# Mutating a minibinder against a putative bacterial 3-methyladenine DNA glycosylase

Target, a putative 3-methyladenine DNA glycosylase: MKKKTTIEVARDLLGTKLVHDTGAVKYTSLIVETEAYLGETDEAAHSYLKRRTKRTEVMFMPAGAIYMYQMHRQVLLNFITMEEGVPEAVLIRAVEPLTGISEMELNRGLKSGIEVSNGPGKLTQAMEFSMEDYGKTLFDSNIWLEKA

Starting binder: QKLLEDFGGLAEIYDGVVAFMKIPGTVVLLILSKESFKKYSKNTKEYYLSRLKEFAKISKKFEKFYEKFLKYL

The two are predicted to dock like this:
Amino acid sequence: MKKKTTIEVARDLLGTKLVHDTGAVKYTSLIVETEAYLGETDEAAHSYLKRRTKRTEVMFMPAGAIYMYQMHRQVLLNFITMEEGVPEAVLIRAVEPLTGISEMELNRGLKSGIEVSNGPGKLTQAMEFSMEDYGKTLFDSNIWLEKA
Amino acid sequence: QKLLEDFGGLAEIYDGVVAFMKIPGTVVLLILSKESFKKYSKNTKEYYLSRLKEFAKISKKFEKFYEKFLKYL
């Protein structure tokens, strides 16, 4: 099977359905914004050296693994795209809610409409993603992707 | 101003997809594709078309892209 680049994955994720089934709530959303992290530029390498822990963690993770990143008060959802040793990933930047919308609104302090999940920390709050999801995979967990 | 913070760098039409490259970070920001755009709700479509229109006001390259993108719809 042809191996996709991280940029191709970021593009192909647009319009797919992201599912988080907590058992209590099945959240589903369409992915509307993604960002490819390529990890090999001088600027990315310099920034990554300052945050060596993040780069080191990504290097040990296989393709299809979920990498959760804590930034201040926000949790960011990333999918590892390449084999171990290649620190590339796709950040999910925004989604459009499909199911579990009332619960998403509650999670977001009763915000509604576009403001529920039109940012990387907004969508993780809305869909109940947390650091507990770190290291799960898209193939054998309660978090997965579907064609819409 | 806030639009520039969200969409820094060059914009391209690539196989029906709007892509922004963060220079100098070389991070690709993929926002819209023709095929995925059809699946989105009316409110989502309006939000992203509005953001594209604002960027078109400050970039001739993006203005031409915006006009072509509207014809796809």

All structures and binding outcomes here are computed predictions, not measurements.

## 1. V28R and Y48R

The binder's V28 makes a backbone hydrogen bond with target A36, while its Y48 rests on target V32 and E33 and hydrogen bonds to the latter. These mutations may render the binder far less potent than the parent sequence, the best design so far. No reliable complex emerges. Arginine could be a poor substitute for the tyrosine ring, or be repelled by target R93 near position 28.

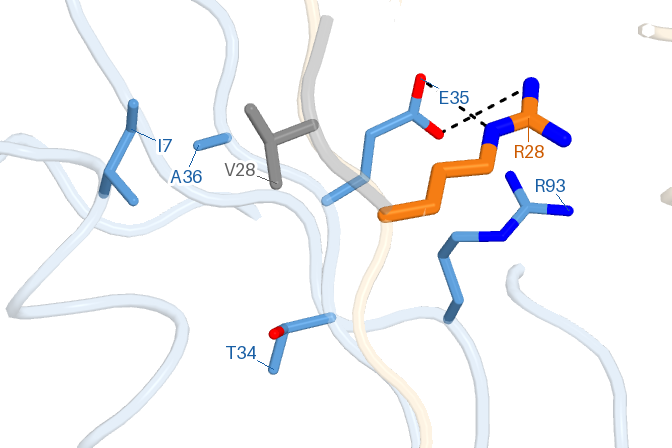
V28R near target E35, A36 and R93, with the old side chain gray, the new one orange and target residues blue. These views use one predicted model apiece and draw its polar contacts as dashes; a bond that most other predictions lack is treated as absent in the text.

## 2. S36G and S41N

Binder S36 touches target L14, and binder S41 hydrogen bonds to target E96 through both backbone and side chain. This candidate is likely to bind much less avidly than the parent sequence. Its placement is uncertain. Glycine may loosen the first helix, or asparagine may be too long for the serine's bonding geometry.

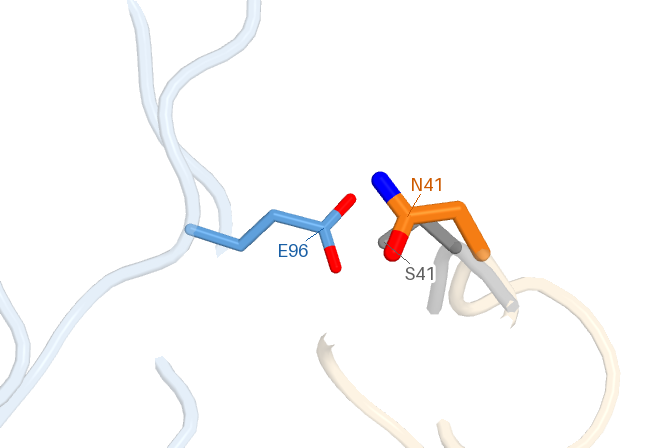
S41N beside target E96, overlaid on the parent's pose.

## 3. Y14Q and R51S

Binder Y14 lies against target R11, and binder R51 forms a salt bridge with target E33. The predicted grip loosens sharply, with no dependable binding position. Serine cannot make the salt bridge and glutamine has no ring to offer, so either loss could matter.

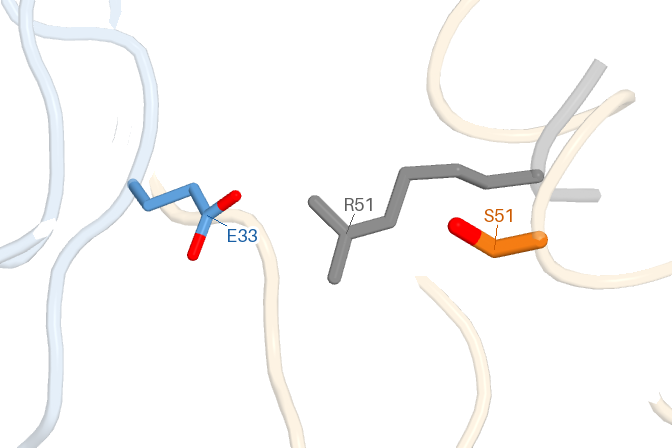
R51S beside target E33, overlaid on the parent's pose.

## 4. L30D and K39H

Binder L30 contacts target A10 and R11 and pairs its backbone with target T34. Binder K39 only grazes target G15, L30 and A148. With these mutations, the complex is expected to form less readily. H39 stays peripheral, but D30 lands against the target's E33, where like charges probably repel. The binder's strand also seems to slip, with V27 now bonding to target A36.

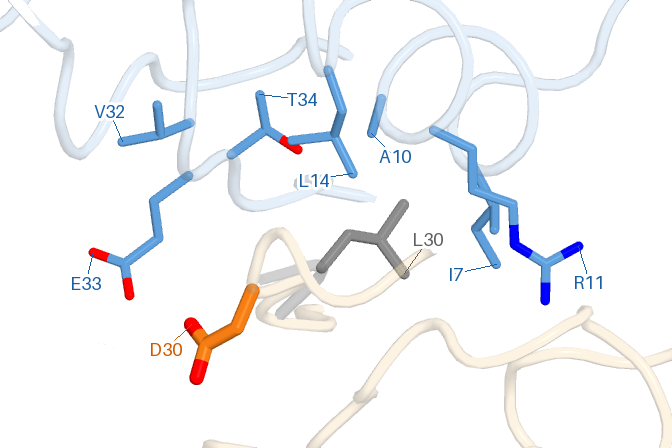
L30D among target A10, R11, E33 and T34.

## 5. G25T and T44R

Binder G25 brushes target T41 and E43, and binder T44 hydrogen bonds to target E96. The pair is predicted to reduce affinity greatly, and the model cannot settle on a complex. Although arginine complements glutamate in charge, it may not fit here. Threonine could also restrict the glycine's loop.

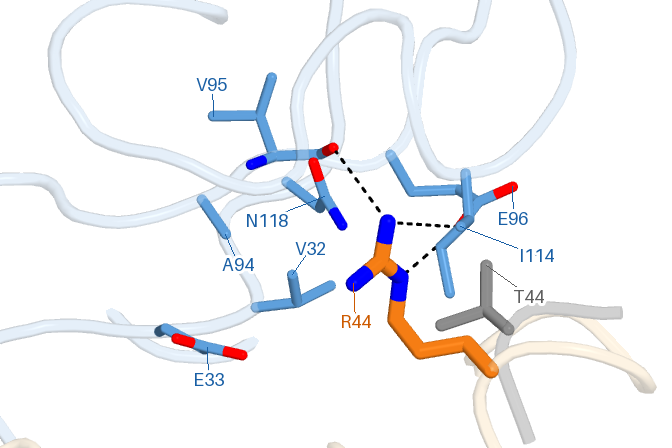
T44R near target V32, E96 and I114.

## 6. V17I, K22R and Y47A

Binder V17 touches target R11, and binder K22 skims target E35. The binder's Y47 leans on target I114 and hydrogen bonds to N118. Put simply, this candidate should stick far less tightly in the prediction. No convincing pose is found. Removing the tyrosine ring is the most drastic change and so the natural suspect.

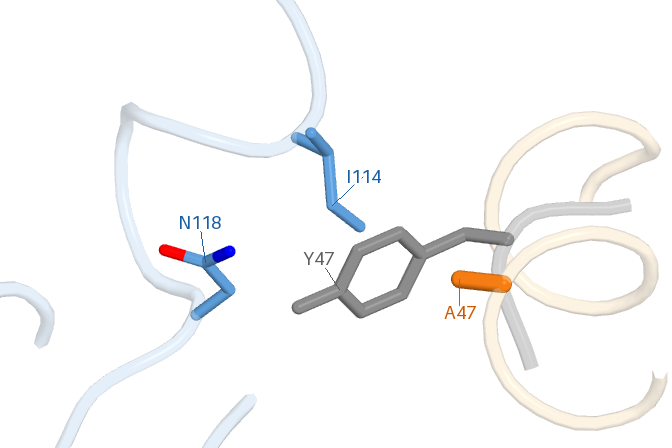
Y47A beside target I114 and N118.

## 7. L29F and Y40R

Binder L29 sits against target R93. Binder Y40 covers target G15, L30 and V32 and hydrogen bonds to the backbone of G15 and I31. These mutations may leave the binder about as potent as the parent sequence, which stays in place. Both new residues make only glancing contact, and binder Y47 and Y48 lose hydrogen bonds. Fresh packing of binder N43 on target G113 and I114 perhaps compensates.

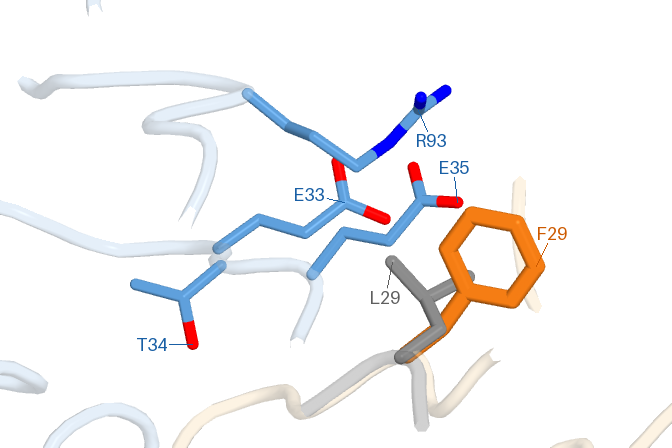
L29F near target E33, T34 and R93.

## 8. V17W and T44V

Binder V17 contacts target R11, and the hydroxyl of binder T44 bonds to target E96. This candidate is likely to bind far less avidly, and it has no trustworthy pose. Valine keeps threonine's shape but cannot make that bond, although the bulky tryptophan could equally be responsible.

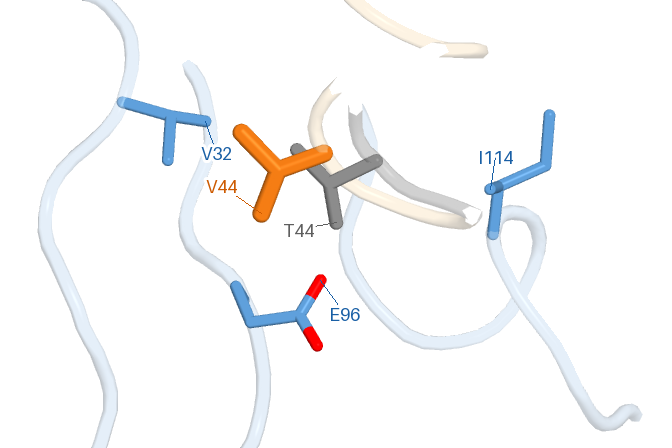
T44V near target V32, E96 and I114.

## 9. Y14E and Y47N

Binder Y14 rests on target R11, while binder Y47 reaches target I114 and N118. The modelled grip loosens drastically, leaving the binder's position unresolved. Two aromatic contacts go at once. Asparagine, like alanine earlier, may be too small for position 47.

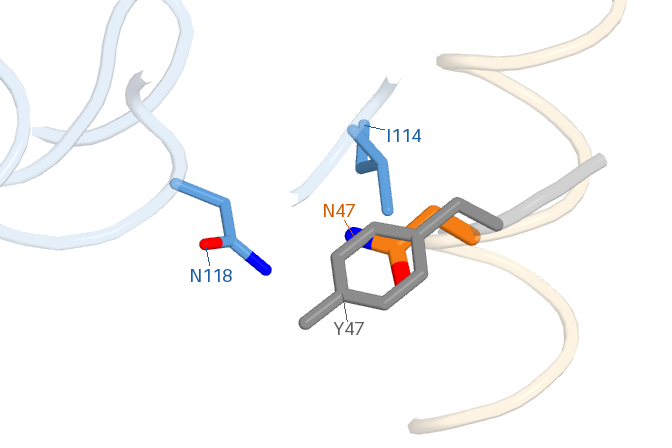
Y47N beside target I114 and N118, overlaid on the parent's pose.

## 10. I13Y and I31H

Binder I13 has no consistent target contact, and binder I31 only grazes target L14, V32 and E33. With these mutations, the complex is predicted to form more readily, and this becomes the parent sequence.

The pose shifts. H31 and V17 of the binder now pack on target L14, while Y13 makes no lasting contact. New backbone hydrogen bonds involve binder G25 with target L38 and binder Y14 with target R11. These plausibly outweigh the hydrogen bonds lost by binder Y47 and Y48, though neither mutation can be credited alone.

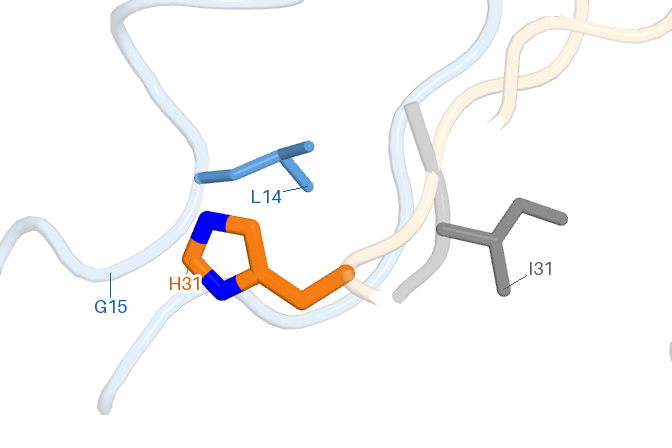
I31H near target L14 and G15, with the old binder overlaid on the new pose.

## 11. I23S, V28P and Y40F

In the new parent, binder I23 brushes target A44, binder V28 packs on target E33, E35 and R93, and binder Y40 on target L30 and V32. The trio is predicted to reduce affinity severely, and no credible complex forms. Proline lacks a backbone NH and may distort the strand that pairs with the target.

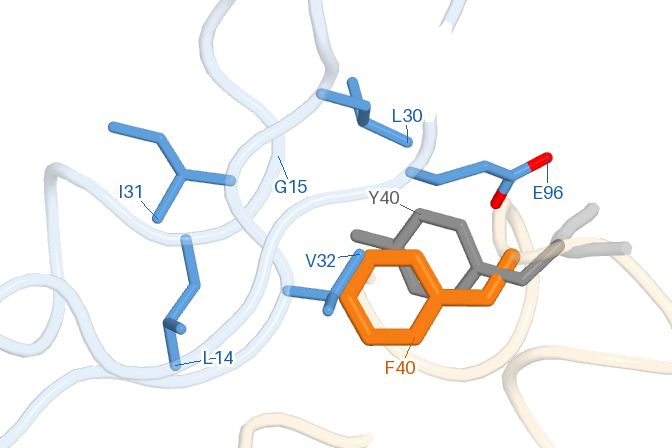
Y40F near target L30, V32 and E96.

## 12. S41Y, T44L and E46F

Binder S41 and T44 both hydrogen bond to target E96, with T44 also touching target V32. Binder E46 skims target I114. Put simply, the candidate is predicted to stick much less tightly. Its pose is undetermined. Replacing two small hydroxyl residues with bulky ones probably crowds the target's E96 and strips it of partners.

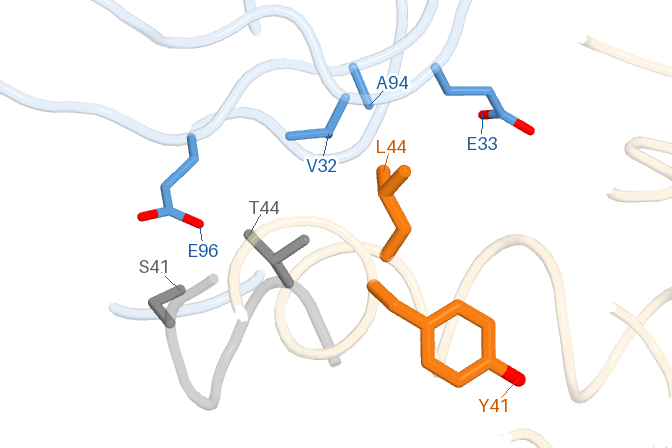
T44L and S41Y near target V32 and E96, overlaid on the parent's pose.

## 13. K22E and V28T

Binder K22 has no persistent contact, while binder V28 lies on target E33, E35 and R93. These mutations may render the binder more potent, and both are carried forward as the new parent sequence.

T28 keeps the packing on target E33, and E22 stays out of contact. Binder T26 gains a hydrogen bond to target E35, and binder Y14 packs on target R11. Threonine retains valine's strand-friendly branching and may better suit these charged surroundings, but the charge reversal could contribute too.

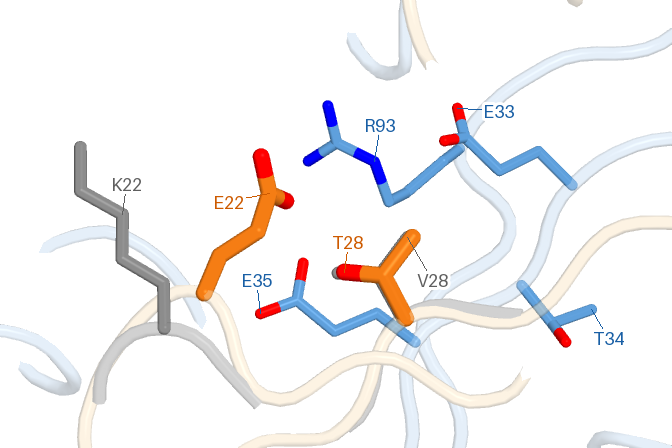
V28T and K22E, with target E33, T34, E35 and R93.

## 14. I23S and Y40F

Binder I23 lightly touches target E35 and R52, and binder Y40 packs on target L30 and V32. This candidate is likely to bind much less avidly than the parent sequence. S23 loses contact, F40 merely grazes target E96, and binder Y47 leaves target I114. Both I23S candidates fare badly, hinting that isoleucine supports its loop, though both also carry Y40F.

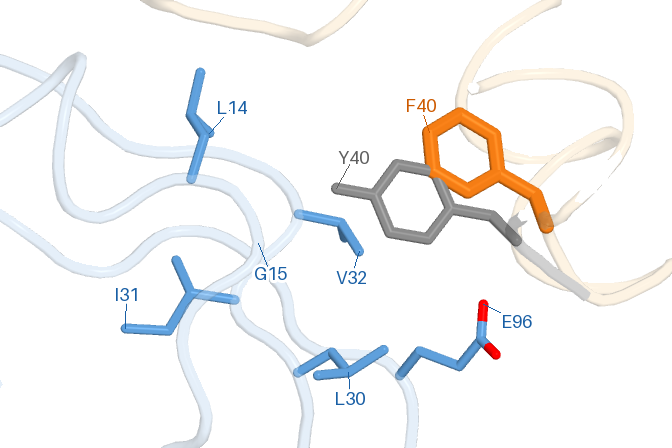
Y40F near target L30, V32 and E96.

## 15. Q1Y, V27K and Y47L

Binder Q1 has no regular contact, and binder V27 pairs its backbone with target A36. Binder Y47 now hydrogen bonds to target E33 and packs on E33, A94, I114 and N118. The computed grip loosens greatly. Y1 stays clear, and K27 keeps the backbone bond while touching target I7. L47 only skims the tyrosine's site, suggesting that hydrophobicity alone cannot replace the ring and hydroxyl.

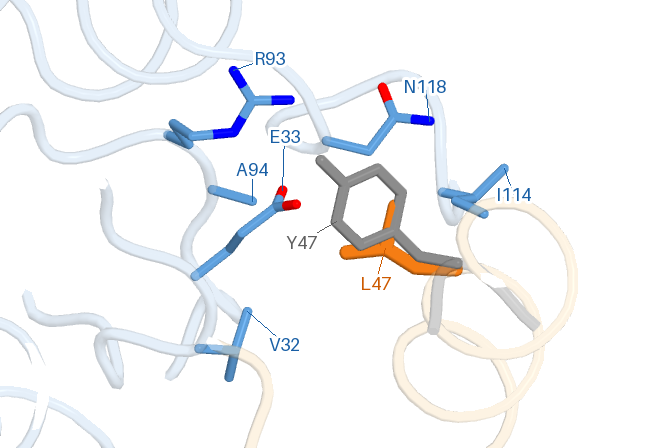
Y47L among target E33, A94, I114 and N118.

## 16. T26I and Y40F

Binder T26 hydrogen bonds to target E35 and packs on E35 and Y37, while binder Y40 rests on target L30 and V32. With these mutations, the complex is expected to form less readily. I26 reaches further, to the target's Y48 and L49, but gives up the hydrogen bond, apparently a poor trade. F40 makes only light contact, and binder Y47 again leaves target I114.

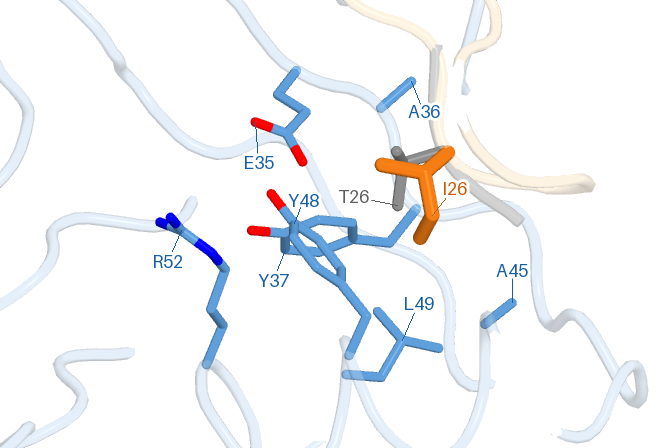
T26I near target E35, Y37, Y48 and L49.

## 17. A11V, T26I and H31D

Binder A11 has no stable contact, binder T26 bonds to target E35, and binder H31 touches target L14. This combination is predicted to reduce affinity. V11 stays off the target and D31 still touches L14. Binder T28 takes over the bond to target E35, and binder E22 gains a salt bridge with target K50, yet these seem not to compensate. Placing aspartate against a leucine may add a cost.

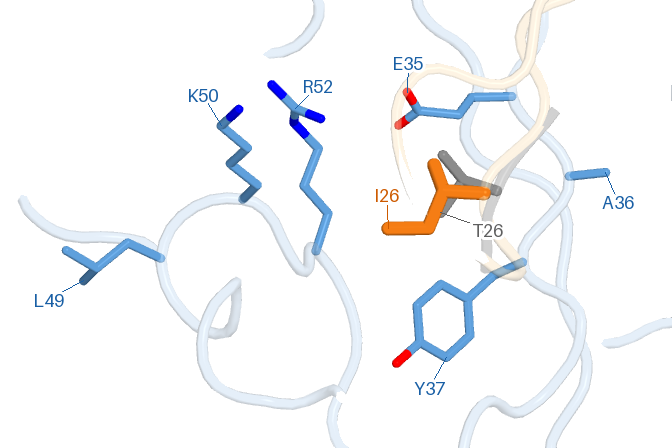
T26I near target E35, Y37 and K50.

## 18. T26I, Y40F and F69L

Binder T26 contacts target E35 and Y37, binder Y40 covers target L30 and V32, and binder F69 makes no sustained contact. Put simply, this binder is predicted to stick far less tightly. I26 again packs without hydrogen bonding, F40 holds target V32, and binder S41 loses packing on target E96. L69 stays off the target, so any extra harm from it may come through the binder's fold.

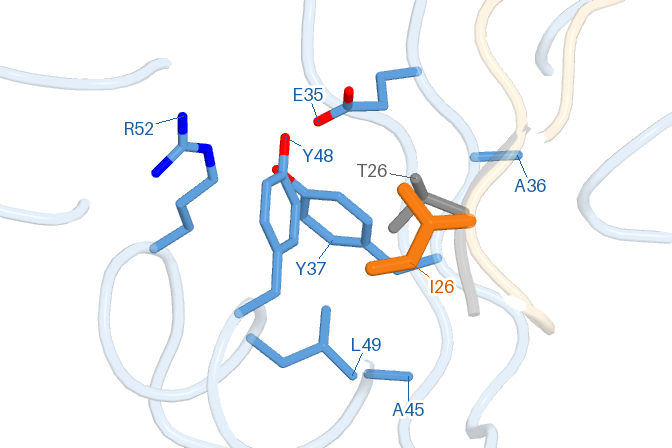
T26I near target E35, Y37, A45 and Y48.

## 19. Y14E, Y40F and S59N

Binder Y14 packs on target R11 and bonds to it through the backbone. Binder Y40 contacts target L30 and V32, and binder S59 has no steady partner. These mutations may render the binder more potent, and all three are kept.

E14 and N59 make no lasting contact, but binder Y13 now packs on target R11, apparently replacing Y14. The parent in candidate 9 lacked that spare tyrosine. F40 holds target V32, and binder L30 gains target E33, while binder H31 and Y47 lose target L14 and I114. The contacts do not fully explain the gain, but Y40F is evidently tolerable in this combination.

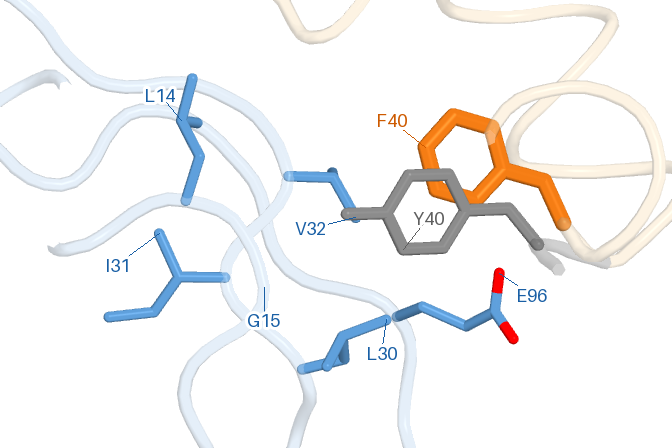
Y40F near target L30, V32 and E96.

## The final design and what the target wants

Candidate 19 is the best overall, with a confidently modelled interface and far better predicted binding than the start. It carries I13Y, Y14E, K22E, V28T, I31H, Y40F and S59N.

Final binder: QKLLEDFGGLAEYEDGVVAFMEIPGTVTLLHLSKESFKKFSKNTKEYYLSRLKEFAKINKKFEKFYEKFLKYL

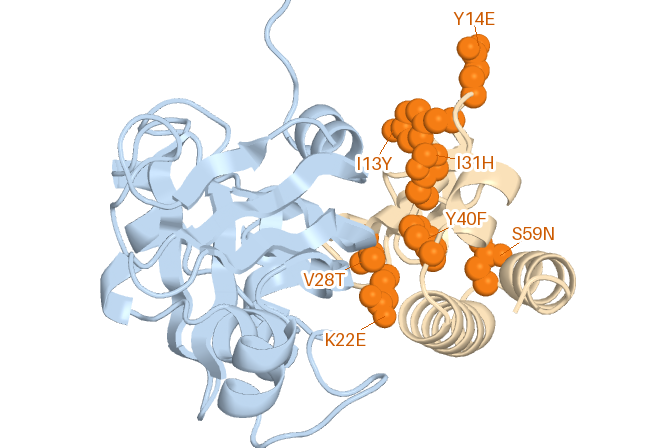
The final complex, with the target pale blue, the binder pale orange and side chains that differ from the start as orange spheres.

Every candidate combines mutations, so preferences at single positions are inferences. The predictions favor an extended binder segment whose G25, V27 and L29 pair through the backbone with target L38, A36 and T34. Along it, they favor threonine at 26, bonding to target E35, and accommodate another at 28.

Around target E96, they favor the small hydroxyls of binder S41 and T44. Target E33 is served by a hydrogen bond from binder Y47 and a salt bridge from R51, while the binder's F40 and Y48 cover target V32. Target R11 takes an aromatic neighbor, binder Y13, along with packing from V17 and L29 and a salt bridge from D15.

The predictions disfavor candidates that put proline in the pairing strand, an acid at binder position 30 beside target E33, or bulk at 41 and 44. They also disfavor those that remove the hydroxyl at 26 or 44, shrink I23, or replace Y47 with a smaller side chain.